Engineer: What surface does the binder cover on YybR, a putative HTH-type transcriptional regulator? The binder is a 72-residue minibinder.

Target: MTRGDLFDPACPTRRLLDRIGSKWTSMVVKLLAEADPAELRFSELQRRMPGVSQKMLSVTLRALAEDGLVTRRVEGAVPPRVHYGLTELGRSLEVPLAALREWAEAHMAEIDTAAGRVS

Starting binder: SDELDEVLRELSPDSRRQFESFRAFVREKAASGGENAAAYARIAKSDEYQILVAALFRDLGSDGVLEFFARQ

Here is the predicted structure of the unmutated complex.
Amino acid sequence: MTRGDLFDPACPTRRLLDRIGSKWTSMVVKLLAEADPAELRFSELQRRMPGVSQKMLSVTLRALAEDGLVTRRVEGAVPPRVHYGLTELGRSLEVPLAALREWAEAHMAEIDTAAGRVS
Amino acid sequence: SDELDEVLRELSPDSRRQFESFRAFVREKAASGGENAAAYARIAKSDEYQILVAALFRDLGSDGVLEFFARQ
Repeated sequence: MTRGDLFDPACPTRRLLDRIGSKWTSMVVKLLAEADPAELRFSELQRRMPGVSQKMLSVTLRALAEDGLVTRRVEGAVPPRVHYGLTELGRSLEVPLAALREWAEAHMAEIDTAAGRVS
Repeated sequence: SDELDEVLRELSPDSRRQFESFRAFVREKAASGGENAAAYARIAKSDEYQILVAALFRDLGSDGVLEFFARQ
């Protein structure tokens, strides 16, 4: 990973934090990372994301592509098939995100206890 | 590094404790020999990854980080 990929001035930390703050963003990045180097079609992503609407997934993928985290490749079939993958920046982002998810899951008991003790 | 140290100085005491909990978790997983040990070792050795995570604790607070990632 190059230093510029995650801390690029054109993609300031605030915008990155706003993007990863979406529930669907983290799930998309995770699923694409699991398939990498293979790409996934829209329907494959939707099938693996229970509860996501077509509109929500489309908005999520567009935002990720605009931020340079996913690739979008149109196959010239009829109808066209759209394939999604991770960019190098997207792959680099999944590494710490996956670790944070696992750490947070391990600390769920602490979260529940603290919430129960708040007066 | 100087950059990581700057972010660490900006953390509240609670956020600093939780960030250190995250770092300990990463080191434990890297040493475990588990299926993701190599990925955890990369995080433990990377200033860029640690700066990113520390910045999340700075900007969201420890409760914010836990709340967001535990709900994924």

Analyst: It covers a largely helical face, including the target's Leu17 and its stretch from Val95 to His107. Structures and the effects of sequence changes are all computed, not measured. Each design is compared with the parent sequence, the best so far.

Engineer: Is the binder's Y40K/R42E variant expected to keep, gain or lose binding?

Analyst: Likely to lose a great deal. In the parent sequence, Tyr40 lies against target Ala99 and hydrogen-bonds to Glu102, while Arg42 only grazes target Val95. No reliable complex emerges, so losing the tyrosine is just a plausible cause.

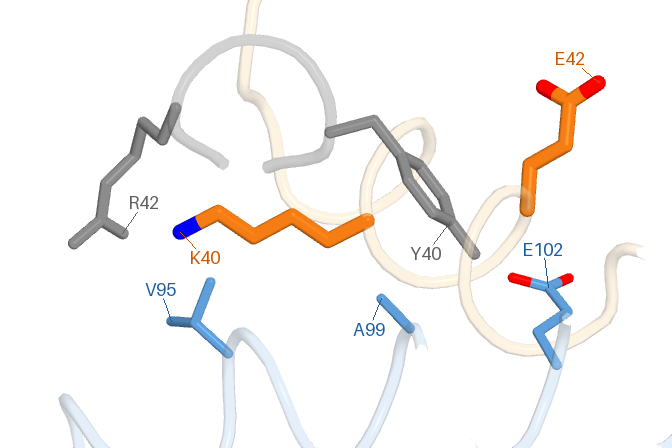
Y40K/R42E overlaid on the earlier pose near target Val95, Ala99 and Glu102, with old side chains gray, new ones orange and target residues blue. Dashes in these pictures mark polar contacts in a single prediction; the text follows the consensus of the predictions, so the two can differ.

Engineer: Would F25P/E48N/F57Y/F68E compromise the hold on the target?

Analyst: Yes, probably severely. Binder Phe25 and Phe57 normally meet target Trp103, and Phe68 covers target Gly21 and Ser22. The variant cannot be placed with confidence; proline may disrupt helix 2, among other possibilities.

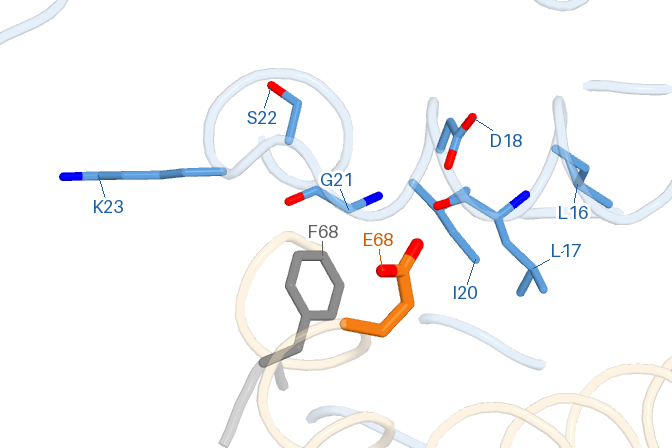
F68E overlaid on the earlier pose near target Gly21, Ser22 and Lys23.

Engineer: Does F25I/Y40V make the binder less effective?

Analyst: Yes, far less, by prediction, and its placement is uncertain. Both original rings touch target Glu102. Valine cannot supply the tyrosine's hydrogen bond, and again a poor design lacks Tyr40.

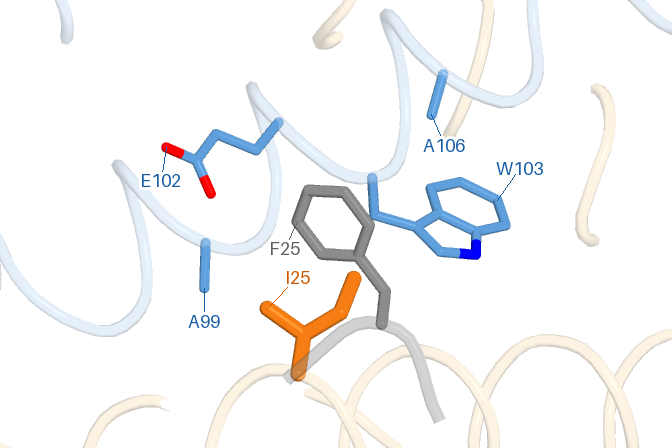
F25I near target Glu102 and Trp103.

Engineer: Evaluate F25V/E48L/L56Q/L66F: better, worse or equivalent?

Analyst: Predicted to be about equivalent, in a shifted pose. Val25 keeps target Trp103 but loses Glu102, and Leu48 leaves target Phe7. Gln56 exchanges target Leu17 for Leu100 and a hydrogen bond to Ile20's backbone, while Phe66 reaches target Met108 and Ile111. Gains may offset losses; the parent sequence stays.

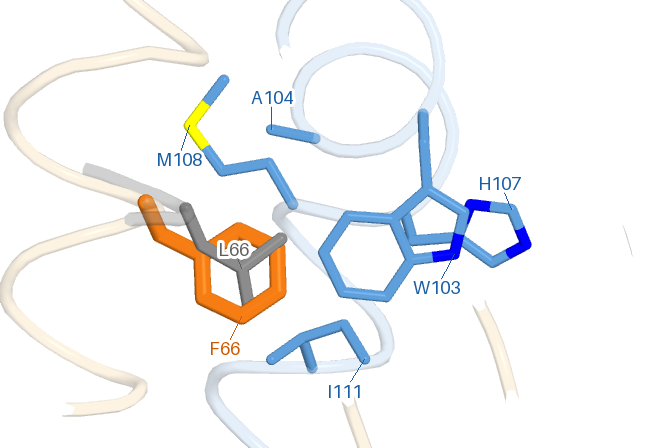
L66F near target Trp103, Met108 and Ile111, with the old binder overlaid on the new pose.

Engineer: Should A39N/Q72R keep, gain or lose binding?

Analyst: Likely to gain, and it becomes the parent sequence. Asn39 rests on target Val95, which alanine scarcely reached. Arg72 gives up the glutamine's contact with target Arg101 and finds no stable partner. That points toward Asn39, although neither substitution is isolated.

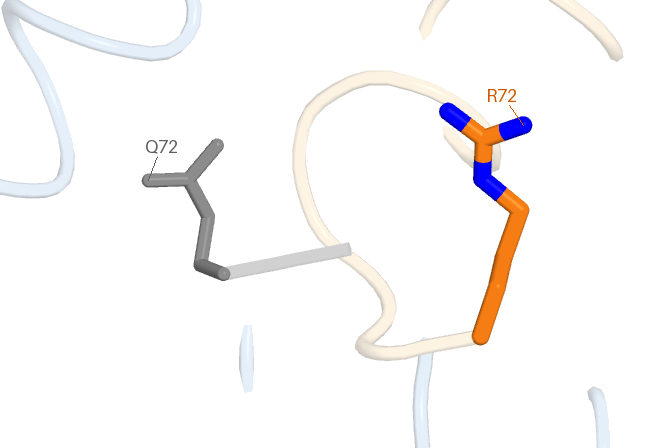
Q72R, with the old binder overlaid on the new pose and no target residue close enough to draw.

Engineer: Would Y49M/A55R/F68V/R72Q loosen the hold?

Analyst: Unlikely; it would probably tighten. Met49 retains the tyrosine's packing on target Phe7, Val95 and Pro96 without its hydrogen bond to Ser92's backbone. Arg55 reaches target Leu17 better than alanine, presumably using its long hydrocarbon stem. Val68 meets target Lys23 where phenylalanine met Gly21, and the restored Gln72 hydrogen-bonds to target Ser26 and Lys30. All four carry forward.

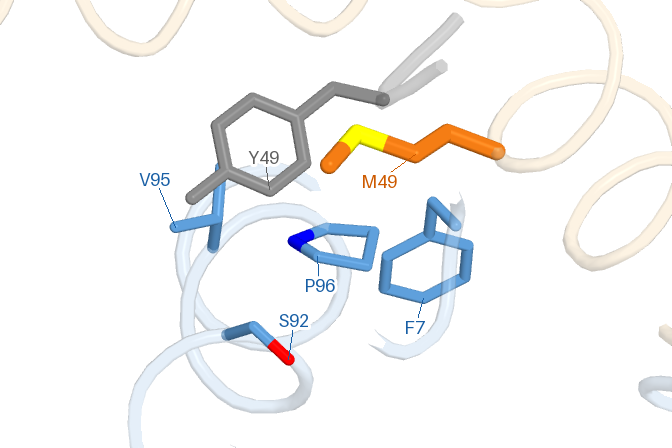
Y49M near target Phe7, Ser92, Val95 and Pro96.

Engineer: Is the binder less effective with F22L/F25L?

Analyst: No, about equally effective in the prediction, so the parent sequence stands. Leu22 loses target Ala99 and Leu100, but both leucines still touch target Trp103. Smaller hydrophobic side chains apparently suffice here.

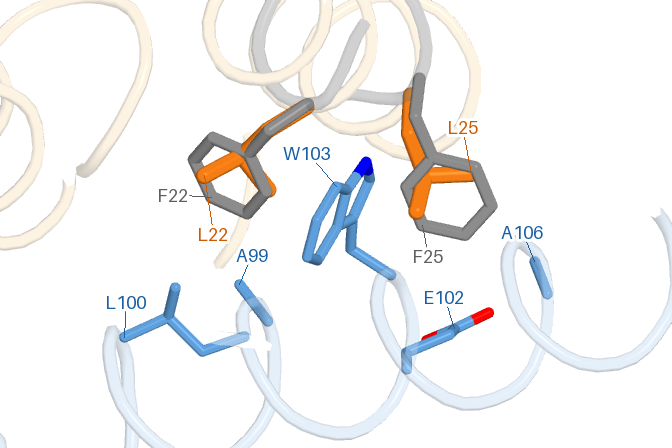
F22L/F25L near target Ala99, Leu100, Glu102 and Trp103.

Engineer: Is F25T/I43W better, worse or equivalent?

Analyst: A worse binder, as modelled. Thr25 loses target Glu102 and hardly reaches Trp103, while Trp43 trades target Val95 for Phe7. A small polar side chain may cover the target's indole poorly, though either substitution could be responsible.

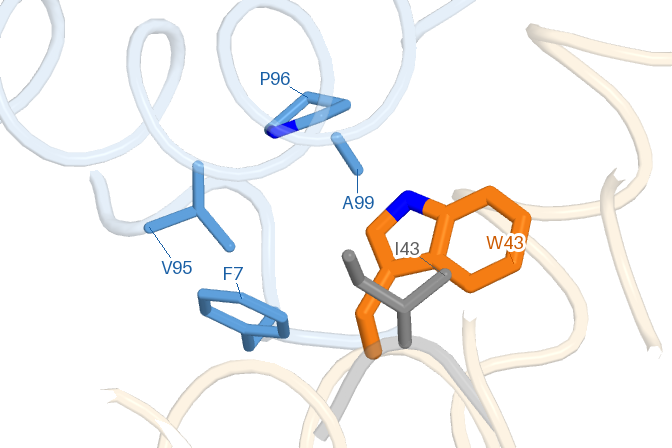
I43W near target Phe7, Val95 and Pro96.

Engineer: What happens to binding with I43V/L66I?

Analyst: It likely stays about level, and neither substitution is kept. Val43 holds target Val95 but loses Pro96, and Ile66 preserves the leucine's contacts with target Trp103, Ala104, His107 and Met108. Binder Tyr40 loses its hydrogen bond, so that bond alone seems dispensable.

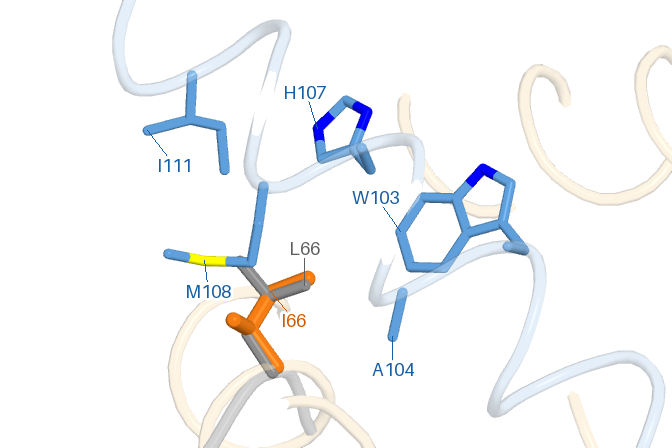
L66I near target Trp103, Ala104, His107 and Met108.

Engineer: Would Q18L/D59L compromise the hold?

Analyst: Unlikely; a firmer hold is predicted, making this the parent sequence. Leu18 stays against target Trp103 and His107, giving up the glutamine's hydrogen bond to the latter. Leu59 packs against target Leu17, which aspartate only brushed, and binder Leu60 and Val65 gain contacts too. Burying more nonpolar surface plausibly explains the gain.

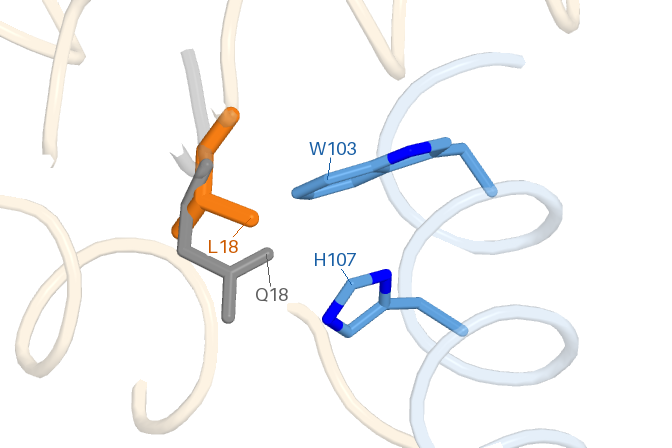
Q18L near target Trp103 and His107.

Engineer: Does E10H/R42Y/V53A/F69K reduce its effectiveness?

Analyst: Yes, greatly, by prediction, leaving no dependable pose. Binder positions 10 and 42 had little or no contact. Val53 touched target Leu100, however, and Phe69 sat among target Ser26, Leu97, Leu100 and Arg101. Alanine may leave a gap, and lysine would bring positive charge beside that arginine.

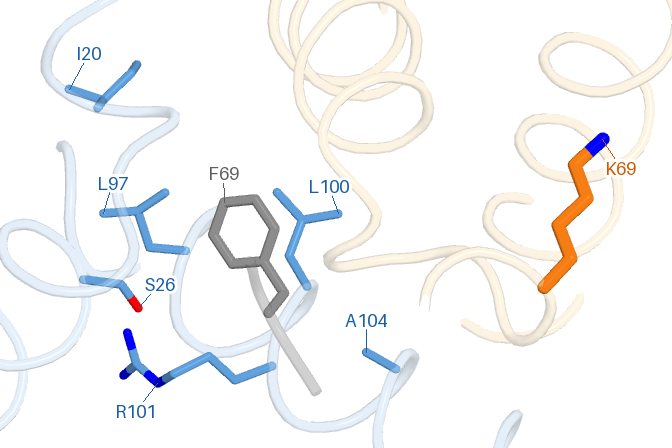
F69K overlaid on the earlier pose near target Leu97, Leu100 and Arg101.

Engineer: Evaluate S21A/F69M.

Analyst: Predicted to be a much worse binder. Ala21 cannot make the serine's hydrogen bond to target Trp103. Met69 retains target Leu100 and Arg101 but loses Ser26 and Leu97, suggesting that a flexible chain fills this site less well than a ring. Either loss could matter.

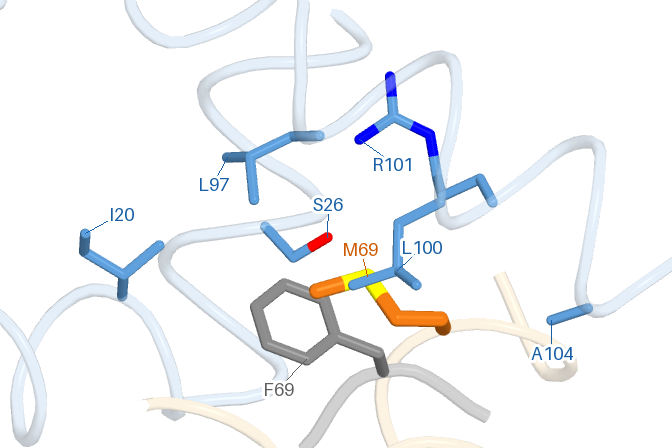
F69M near target Ser26, Leu97, Leu100 and Arg101.

Engineer: Is L59D/V68F expected to keep, gain or lose binding?

Analyst: Likely to lose. Both substitutions restore starting residues: Asp59 largely lets go of target Leu17, and Phe68 touches target Gly21 but not Lys23. Binder Arg55 also ends up near target Arg14, a like charge. This supports Leu59 and Val68 as a pair.

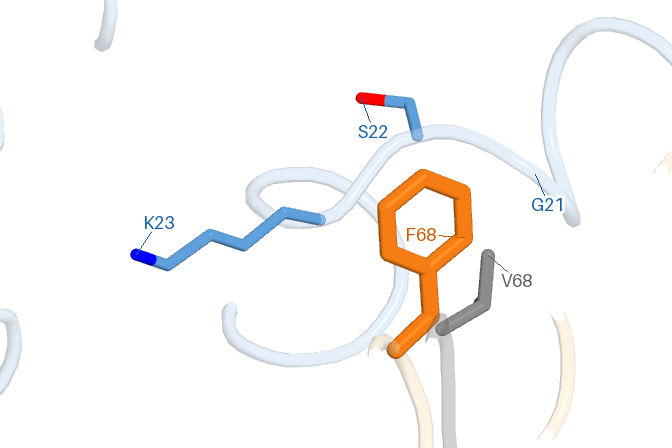
V68F near target Gly21, Ser22 and Lys23.

Engineer: Would V53K/L66M weaken the hold?

Analyst: Yes, probably by a lot. The binder shifts, with Lys53 leaving target Leu100 and Met66 moving from target Trp103 and its neighbors to Ile111 and Asp112. Since phenylalanine and isoleucine were tolerated at 66, the charge at the hydrophobic position 53 is the stronger suspect.

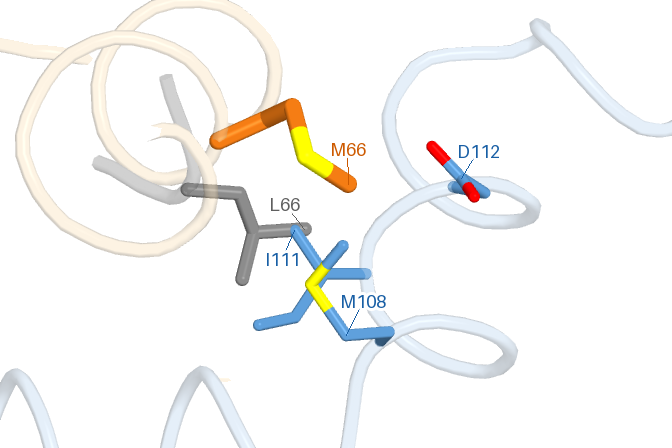
L66M near target Met108, Ile111 and Asp112, with the old binder overlaid on the new pose.

Engineer: Does R42E/I43V/V68W/R71N make it less effective?

Analyst: Yes, less effective in the model. Glu42 remains marginal, Val43 keeps target Val95, and Asn71 moves from target Glu105 to Lys23. Trp68 hydrogen-bonds to target Gly21's backbone and reaches Leu97 and Leu100, but binder Leu60 and Leu66 lose contacts. The large ring may displace its neighbors.

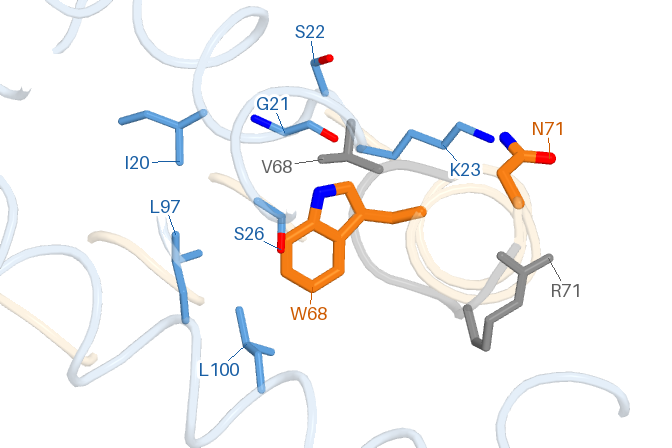
V68W/R71N near target Gly21, Lys23, Leu97 and Leu100.

Engineer: Better, worse or equivalent with L18E/Y40I/F57Y/L59Q?

Analyst: Expected to be worse. Glu18 gains a hydrogen bond to target His107, but Ile40 loses target Ala99 and the bond to Glu102. Tyr57 loses target Leu100, and Gln59 only skims target Leu17. One polar contact apparently cannot repay so much lost packing.

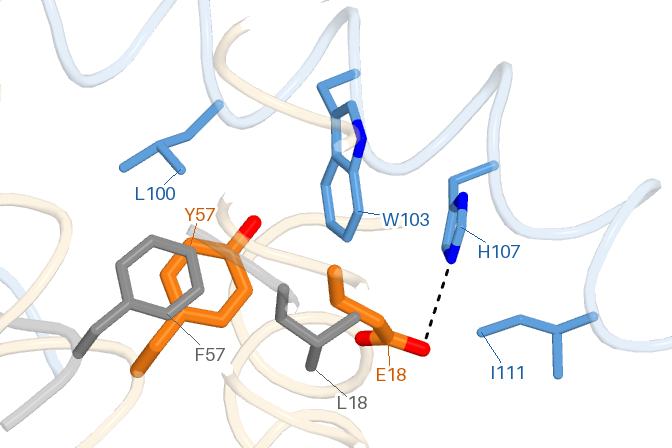
L18E/F57Y near target Leu100, Trp103 and His107.

Engineer: Should R55H/L56F keep, gain or lose binding?

Analyst: Likely to lose. His55 still touches target Leu17, and Phe56 adds target Leu97 and Leu100 to the leucine's contacts. Binder Leu60 and Val68 both leave target Gly21, perhaps through crowding, but the contacts do not clearly explain the decline.

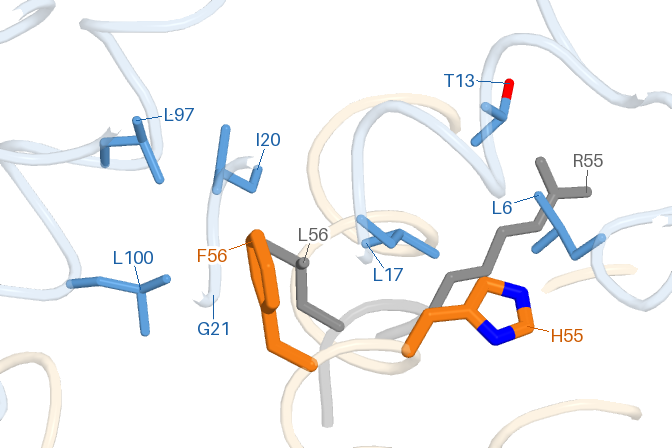
R55H/L56F near target Leu17, Ile20, Leu97 and Leu100.

Engineer: Would F25M/L56A/F57E/R58M compromise the hold?

Analyst: Yes, it likely would. Met25 loses target Ala106, Ala56 loses target Leu17, and position 58 still has no lasting contact. Glu57 scarcely meets target Leu100 and Trp103, nonpolar partners that presumably suit phenylalanine better than a carboxylate.

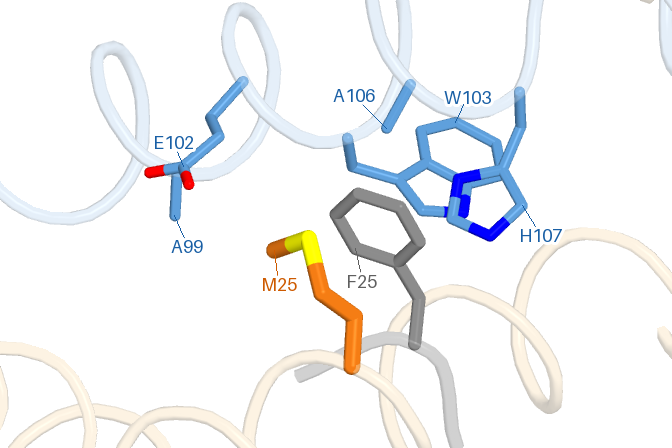
F25M near target Glu102, Trp103 and Ala106.

Engineer: Is the binder less effective with V68Y/F69L?

Analyst: Yes, far less, by prediction. Tyr68 keeps target Gly21 but loses Lys23. Leu69 abandons the phenylalanine's site for target Trp103 and Ala104, which binder Leu66 no longer touches. Hydrophobicity alone seems insufficient at 69, though the tyrosine may contribute.

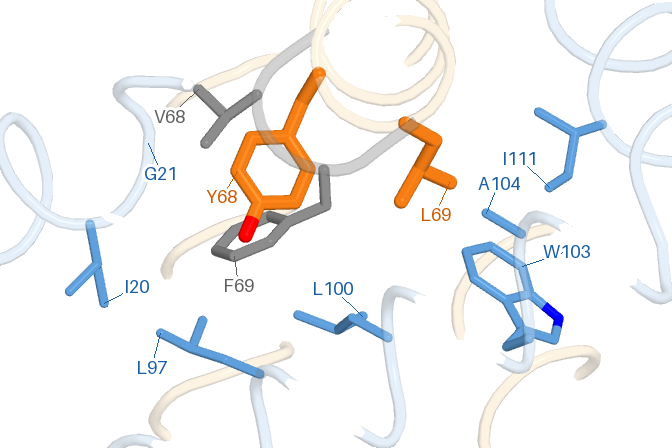
V68Y/F69L near target Gly21, Leu100, Trp103 and Ala104.

Engineer: Which design is best overall?

Analyst: The one carrying Q18L/A39N/Y49M/A55R/D59L/F68V. It has a confidently modelled interface and is predicted to bind far better than the start.

Final binder: SDELDEVLRELSPDSRRLFESFRAFVREKAASGGENAANYARIAKSDEMQILVARLFRLLGSDGVLEVFARQ

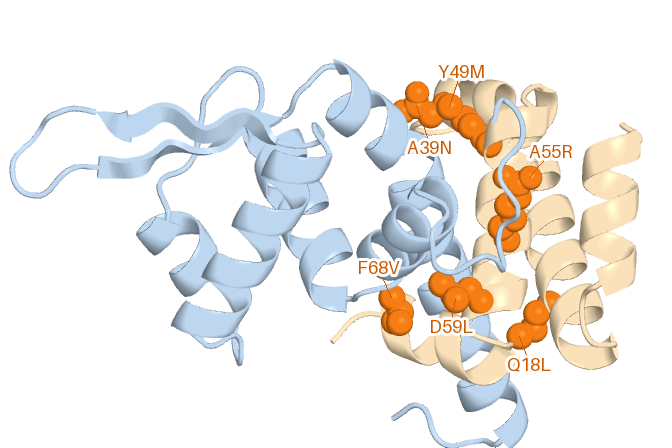
The final complex, with the target pale blue, the binder pale orange and side chains differing from the start as orange spheres.

Engineer: What does this target want from a binder?

Analyst: The predictions favor broad, well-fitted hydrophobic coverage, though substitutions came in groups and individual roles are inferred. Around target Trp103, they favor binder Leu18, Phe57, nonpolar side chains at 22, 25 and 66, and a hydrogen bond from Ser21. Around target Leu100, they favor Val53 and especially Phe69, whose every replacement accompanied a large predicted loss.

Binder Tyr40 suits target Ala99 and Glu102, while Asn39, Ile43 and Met49 cover target Val95. Binder Arg55, Leu56 and Leu59 cover target Leu17, and a compact Val68 suits target Gly21 and Lys23.

The predictions discourage charges at binder positions 53, 57, 59 and 69, large rings at 68, and trading away nonpolar packing for an extra hydrogen bond.